Interviewer: The target's one loop residue at the binding site is a histidine, set beside an otherwise helical surface. The target is a fungal MalT-like TPR region domain-containing protein, and the binder is a nanobody, numbered sequentially along its chain.

Target: MALGPKHTSTLFIVNNLGNFYANQGKLAEAEAMYSRVLQGYKMAIGPELLYSYIPALNTMFAFGDLFSRTDHKDMAKVIYIRALSGYTTV

Starting nanobody: EVQLVESGGGLVQTGGSLRLSCTASGSIDKLYMIGWYRQVPGTQYELVAGILFGYIFSYEDSVKGRFTISRDNAKNTLYLQMNSLKPEDTGMYYCAGRKFIPEPSSWGQGTQVTVSS

Modelled complex:
Amino acid sequence: MALGPKHTSTLFIVNNLGNFYANQGKLAEAEAMYSRVLQGYKMAIGPELLYSYIPALNTMFAFGDLFSRTDHKDMAKVIYIRALSGYTTV
Amino acid sequence: EVQLVESGGGLVQTGGSLRLSCTASGSIDKLYMIGWYRQVPGTQYELVAGILFGYIFSYEDSVKGRFTISRDNAKNTLYLQMNSLKPEDTGMYYCAGRKFIPEPSSWGQGTQVTVSS
Repeated sequence: MALGPKHTSTLFIVNNLGNFYANQGKLAEAEAMYSRVLQGYKMAIGPELLYSYIPALNTMFAFGDLFSRTDHKDMAKVIYIRALSGYTTV
Repeated sequence: EVQLVESGGGLVQTGGSLRLSCTASGSIDKLYMIGWYRQVPGTQYELVAGILFGYIFSYEDSVKGRFTISRDNAKNTLYLQMNSLKPEDTGMYYCAGRKFIPEPSSWGQGTQVTVSS
């Protein structure tokens, strides 16, 4: 399914809600928002293109911070390394 | 609740291969991360190989190029192909998965891998 303007804007807003919840310490709510964002981008552009799609990488980074704050070091490391790889691909 | 059952462990010579299987009672597509962990005796579990969100693959440095994680969604099964095995790979291997924070991880009972010199 291709991204439309409203779909892209919706995922951006959902990511911002995730950040809002994370800043409030509402970690389960933040997790739900970030999961929804990444699934939305994956459905729209596929997993291969996520590797270099900056908005998705930003959400991966935020999700990594969430995992780190909840003592899920294994998932935090995995997603941080993925995001770094994407940011360094030019 | 997802239940995980491992199989495929055993005794193998250095340089040999094993393929571990992990069959789930529910869909593994619903897990955030599913992976293989091995226990260092008397210490913590370490992630050997994992798939986060179904598309982010990770390998512990010491197994890169030797181990391959994969999954078959139709069979609800996760695999670990282990090649060029070393005595240092000896241990109990667990399949584990996670749904939500703070939901507890789902863990299998483990399967023993023993690599002889």

Designer: All structures and outcomes here are computed predictions, plausible guesses rather than measured results.

Interviewer: How do you rate the first candidate, with binder mutations Phe53 to Tyr and Ile56 to Leu?

Designer: Most likely very harmful, the model says. In CDR2, Phe53 originally nestles among the target's Leu38, Phe63, Phe67 and Ile79, while Ile56 meets target Met60 and Arg82. A hydroxyl may suit that oily patch poorly, but no reliable pose emerges to separate the mutations.

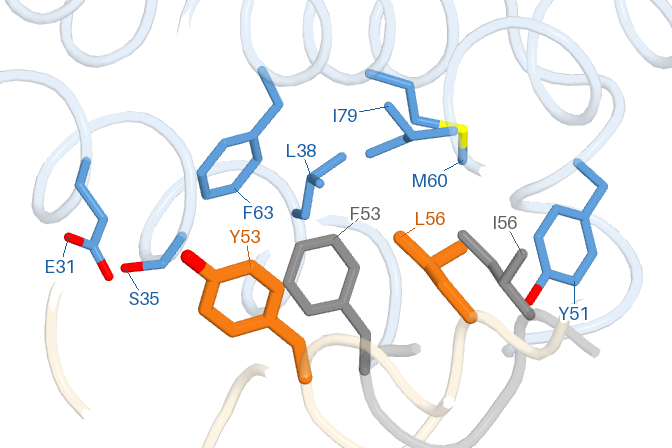
Phe53 to Tyr and Ile56 to Leu near Phe63 and Met60, with old side chains gray, new ones orange and target residues blue. Only one of the repeated predictions is pictured each time, with dashes for its possible hydrogen bonds; the description keeps to bonds found in a majority of the models.

Interviewer: Do Tyr55 to Ala, Arg98 to Tyr and Ile101 to Thr make a stronger binder?

Designer: No, a far weaker one is predicted, with uncertain placement. Alanine removes a ring lying against target Lys42, Pro47 and Leu50. In CDR3, Arg98's hydrogen bond to target His72 and Ile101's packing nearby are also at stake.

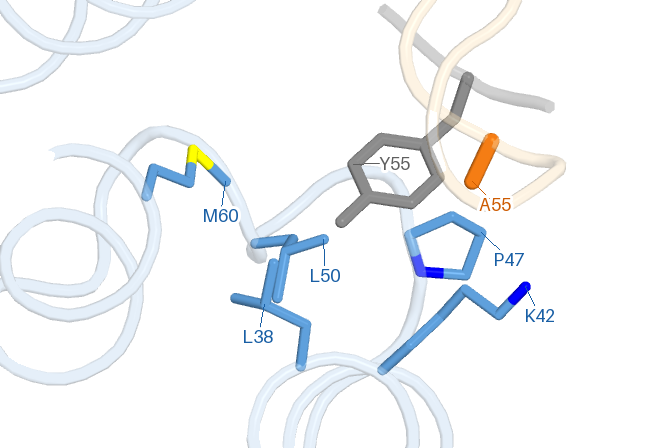
Tyr55 to Ala beside target Lys42, Pro47 and Leu50.

Interviewer: Does Tyr55 to Phe with Ile56 to Leu outperform the starting design?

Designer: It underperforms badly in the prediction, never docking convincingly. Losing a hydroxyl and moving a branch are modest changes, and the contacts don't explain the drop.

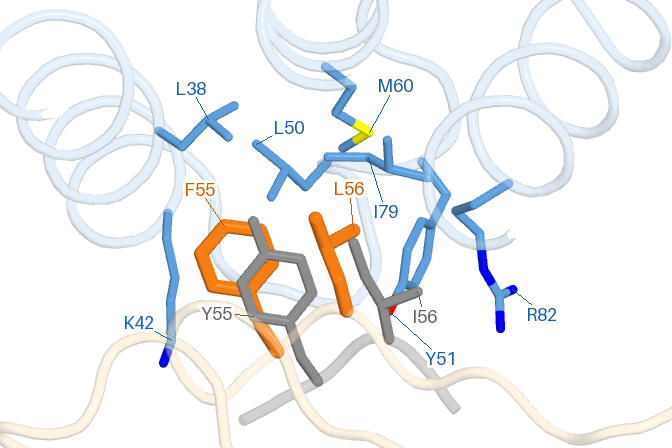
Tyr55 to Phe and Ile56 to Leu near target Leu50 and Arg82.

Interviewer: What do Phe53 to Tyr, Ser58 to Ala and Arg98 to Lys do to the complex?

Designer: They are expected to weaken it. Tyr53 hydrogen-bonds to target Glu31 but leaves Leu38, Phe67 and Ile79. Lys98 lacks arginine's bond to target His72, while Ala58 keeps target Val78 and adds Ile81. The gains apparently don't repay the losses.

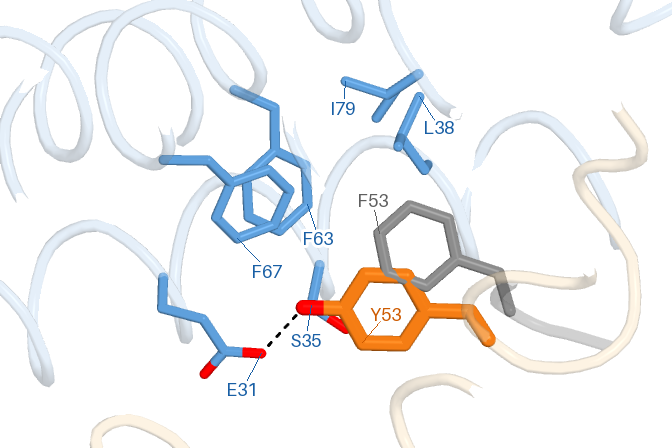
Phe53 to Tyr among target Glu31, Leu38 and Phe63.

Interviewer: Is binding gained or reduced with Ile56 to Leu and Ile101 to Val?

Designer: Sharply reduced, by prediction, with no trustworthy pose. Valine shortens a side chain touching target Glu31, Thr70 and His72. Leu56 recurs in these poor results, suggesting that shape matters there, though it never appears alone.

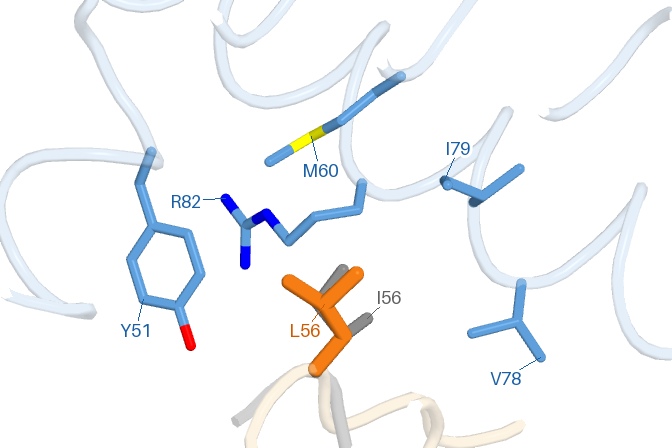
Ile56 to Leu near target Met60 and Arg82.

Interviewer: Your rating for Ile56 to Glu, Arg98 to Tyr and Ile101 to Asn?

Designer: Probably very harmful; the model finds no settled arrangement. Glutamate might pair with target Arg82, but both isoleucines give way to polar groups, which are costly to bury.

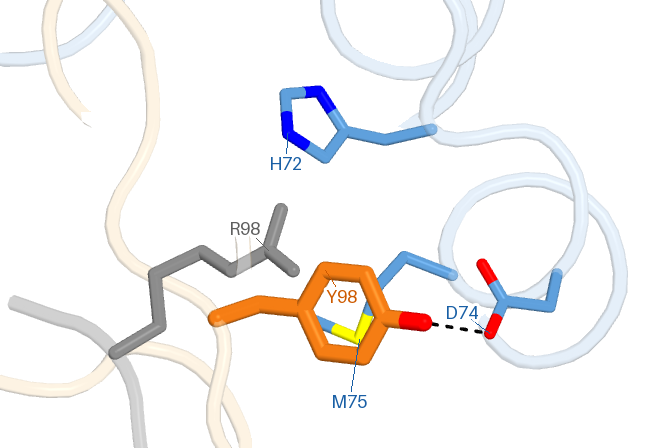
Arg98 to Tyr near target His72, Asp74 and Met75.

Interviewer: Is the candidate with Tyr55 to Asn and Ile56 to Gly stronger?

Designer: No, it is modelled as much weaker, its position unresolved. Both mutations strip away bulk that covered target residues such as Pro47 and Met60, and glycine may loosen CDR2.

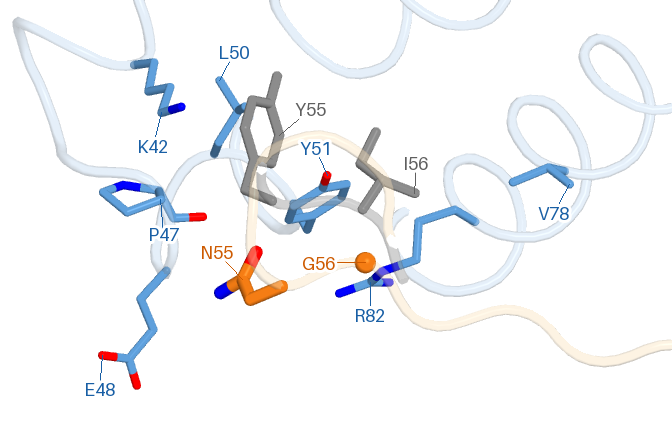
Tyr55 to Asn and Ile56 to Gly near target Leu50 and Arg82.

Interviewer: Would Met33 to Arg, Leu52 to Lys and Ile101 to Ser beat the starting design?

Designer: They fall far short computationally, without a dependable pose. Met33 in CDR1 and Leu52 in CDR2 both rest on target Met75, so charges there plausibly disrupt hydrophobic packing. Serine also offers less surface than isoleucine.

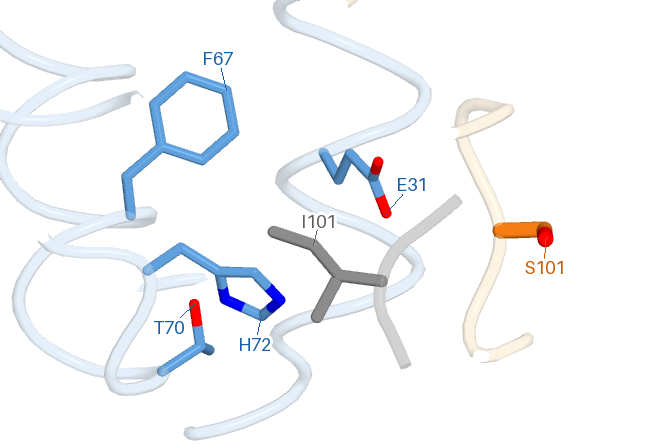
Ile101 to Ser near target Glu31 and His72, overlaid on the earlier pose.

Interviewer: How do Tyr32 to Leu and Ile101 to Val affect the complex?

Designer: They strengthen it greatly in the prediction, making this the best design so far. Tyr32 faced target Glu31, Ser35 and Phe63; Leu32 instead settles against Phe67 and Met75, a natural match for its nonpolar side chain. Val101 only grazes target His72, but binder Phe100 gains target Leu66, Phe67 and Thr70. That repacking may explain the improvement.

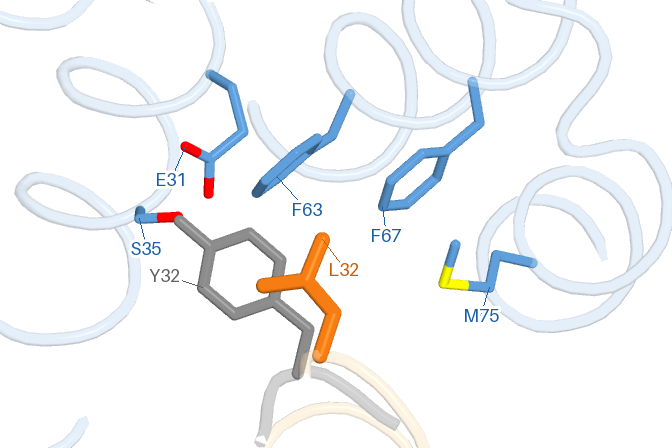
Tyr32 to Leu among target Glu31, Phe67 and Met75.

Interviewer: From there, do Leu32 to Ile, Phe53 to Met and Tyr55 to Asn gain or lose binding?

Designer: A heavy loss is predicted, with no credible docking. Isoleucine rebranches the side chain against target Phe67, and two CDR2 rings disappear, including that of Tyr55, which by now also reaches target Tyr51. Any of these could matter.

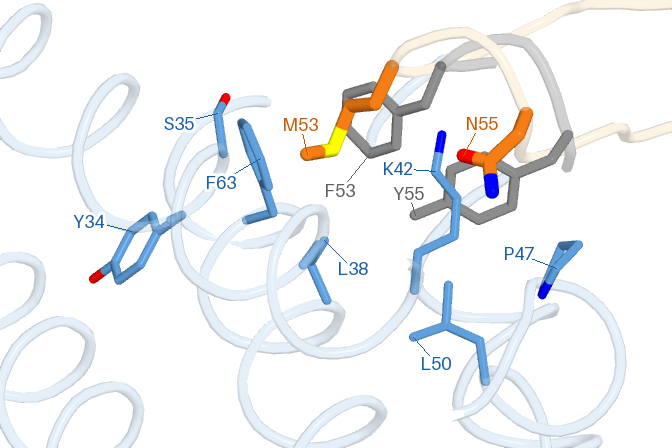
Tyr55 to Asn and Phe53 to Met near target Leu50 and Phe63.

Interviewer: How would you rate Phe53 to Leu, Tyr55 to Phe and Phe100 to Ser?

Designer: Most likely beneficial, by prediction, and this becomes the best design so far. Leu53 retains target Leu38 and Phe63, gives up Phe67 and Ile79, and gains Ser35 and a backbone hydrogen bond to Gln39. Phe55 adds target Leu38 and Gln39, keeping its backbone bond to Tyr51. Ser100 surrenders phenylalanine's broad packing, but Val101 gains a backbone bond to target Glu31. Better-seated loops may outweigh the lost bulk.

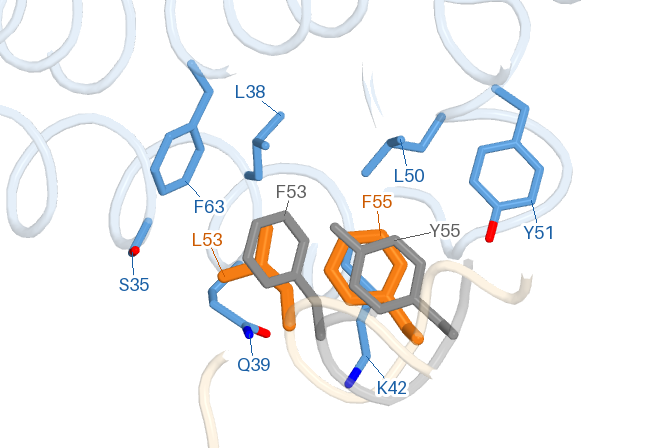
Tyr55 to Phe and Phe53 to Leu near target Leu38, Gln39 and Tyr51.

Interviewer: Do Leu32 to Tyr, Met33 to Val and Lys99 to Asn make that design stronger?

Designer: No, far weaker in the model, and the pose shifts. Tyr32 abandons target Phe67 and Met75 for Glu31. Val33 picks up target Phe67 and Val78, but Leu52 loses Phe67 and Met75. Position 99 stays peripheral. This fits a preference for leucine at 32, without isolating it.

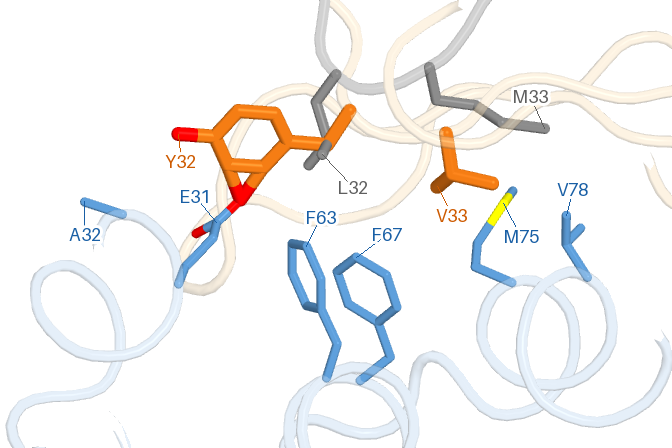
Leu32 to Tyr and Met33 to Val near target Glu31, Phe67 and Met75.

Interviewer: Do Met33 to Phe, Ser58 to Gly and Val101 to Ile outperform the best design so far?

Designer: Predicted performance is on par, so they aren't kept. Phe33 still meets target Met75, Gly58 scarcely reaches Val78, and Ile101 keeps valine's contacts while adding Leu66. Small gains and losses may cancel.

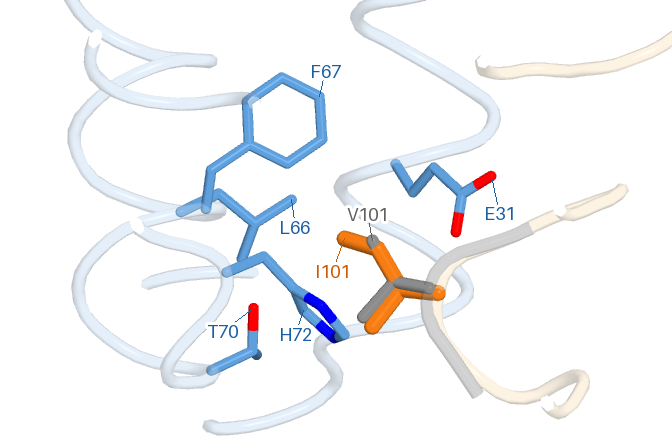
Val101 to Ile near target Glu31, Leu66 and Phe67.

Interviewer: What happens to the complex with Phe55 to Ile and Ser100 to Pro?

Designer: It is expected to weaken greatly. Ile55 keeps its backbone bond but loses the ring's packing against target Gln39 and Tyr51. Pro100 hardly contacts the target, yet may distort CDR3: Val101 and Leu32 both leave target Phe67.

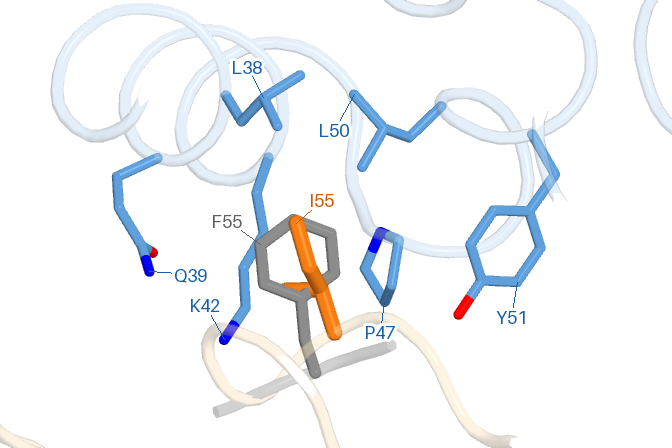
Phe55 to Ile near target Gln39 and Tyr51.

Interviewer: Is binding gained or reduced with Ile56 to Pro and Phe57 to Ile?

Designer: Greatly reduced, the model suggests, with no clear pose. Ile56 was lying against target Ile79 and Arg82, and proline could bend CDR2 away. Phe57 only brushed the target, though it may support the loop.

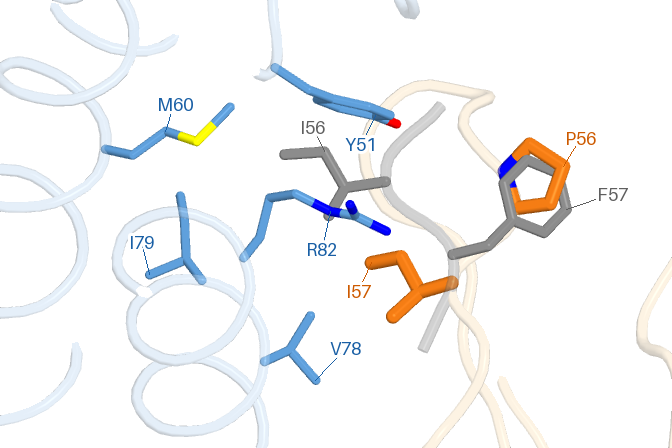
Ile56 to Pro and Phe57 to Ile near target Tyr51 and Arg82, overlaid on the earlier pose.

Interviewer: How do Leu53 to Met, Phe55 to Tyr and Val101 to Pro rate?

Designer: Most likely very harmful to predicted binding. Met53 loses the backbone bond to target Gln39, and Tyr55 withdraws from Leu38 and Gln39. Pro101, lacking an amide hydrogen, drops the bond to target Glu31. A regained salt bridge from Arg98 to target Asp74 apparently cannot compensate.

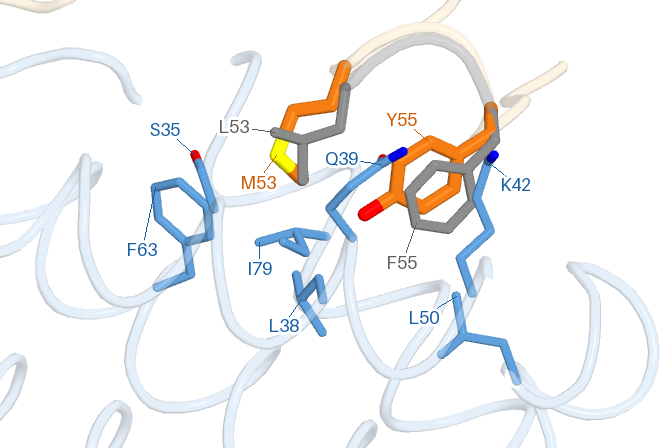
Phe55 to Tyr and Leu53 to Met near target Leu38 and Gln39.

Interviewer: Do Leu32 to Asn, Met33 to Asp and Arg98 to Tyr give a stronger binder?

Designer: No, a much weaker one is computed, with no believable placement. Arg98 was already marginal, so I suspect the polar replacements against target Phe67 and Met75. Asp33 might also repel target Asp74.

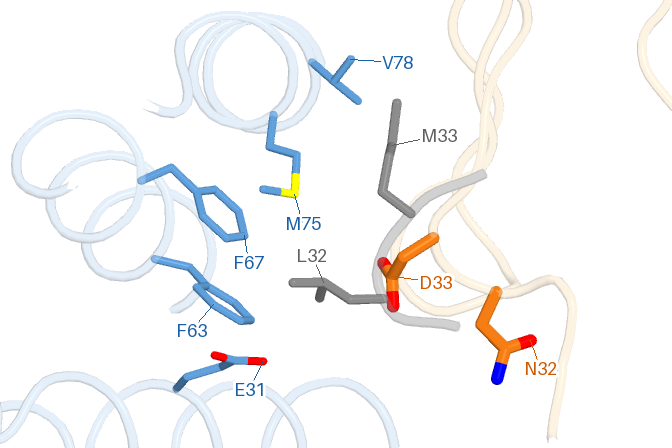
Leu32 to Asn and Met33 to Asp near target Phe67 and Met75, overlaid on the earlier pose.

Interviewer: Which design comes out best overall?

Designer: The one carrying Tyr32 to Leu, Phe53 to Leu, Tyr55 to Phe, Phe100 to Ser and Ile101 to Val. It is predicted to bind far better than the start, with a confidently modelled interface.

Final sequence: EVQLVESGGGLVQTGGSLRLSCTASGSIDKLLMIGWYRQVPGTQYELVAGILLGFIFSYEDSVKGRFTISRDNAKNTLYLQMNSLKPEDTGMYYCAGRKSVPEPSSWGQGTQVTVSS

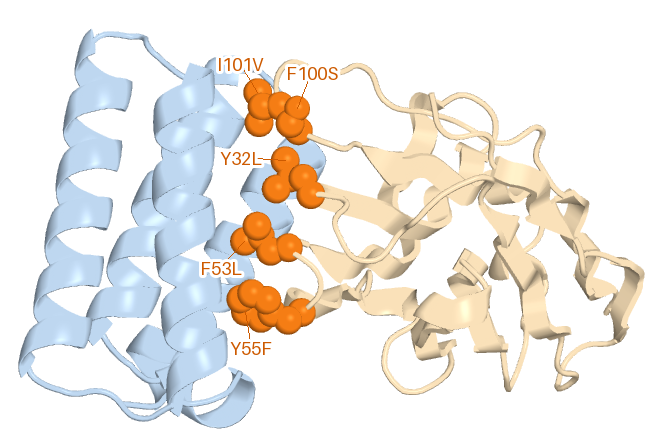
The final complex, target pale blue and binder pale orange, with mutated side chains as orange spheres.

Interviewer: So what does this target want?

Designer: The predictions favor hydrophobic cover for its Phe67 and Met75, supplied by the binder's Leu32, Met33 and Leu52. They favor leucine at binder position 53 and an aromatic ring at 55, preferably phenylalanine, around target Leu38, plus isoleucine at 56 against target Ile79 and Arg82. Valine or isoleucine suits binder position 101, while 100 can be small. Backbone hydrogen bonds to target Glu31, Gln39 and Tyr51 complete the interface, along with framework Tyr37's bond to target Asp74.

Since the mutations come in groups, individual preferences remain inferences. Still, the predictions argue against polar or charged replacements at binder positions 32, 33 and 52, losing the ring at 55, replacing Ile56, and proline in these loops.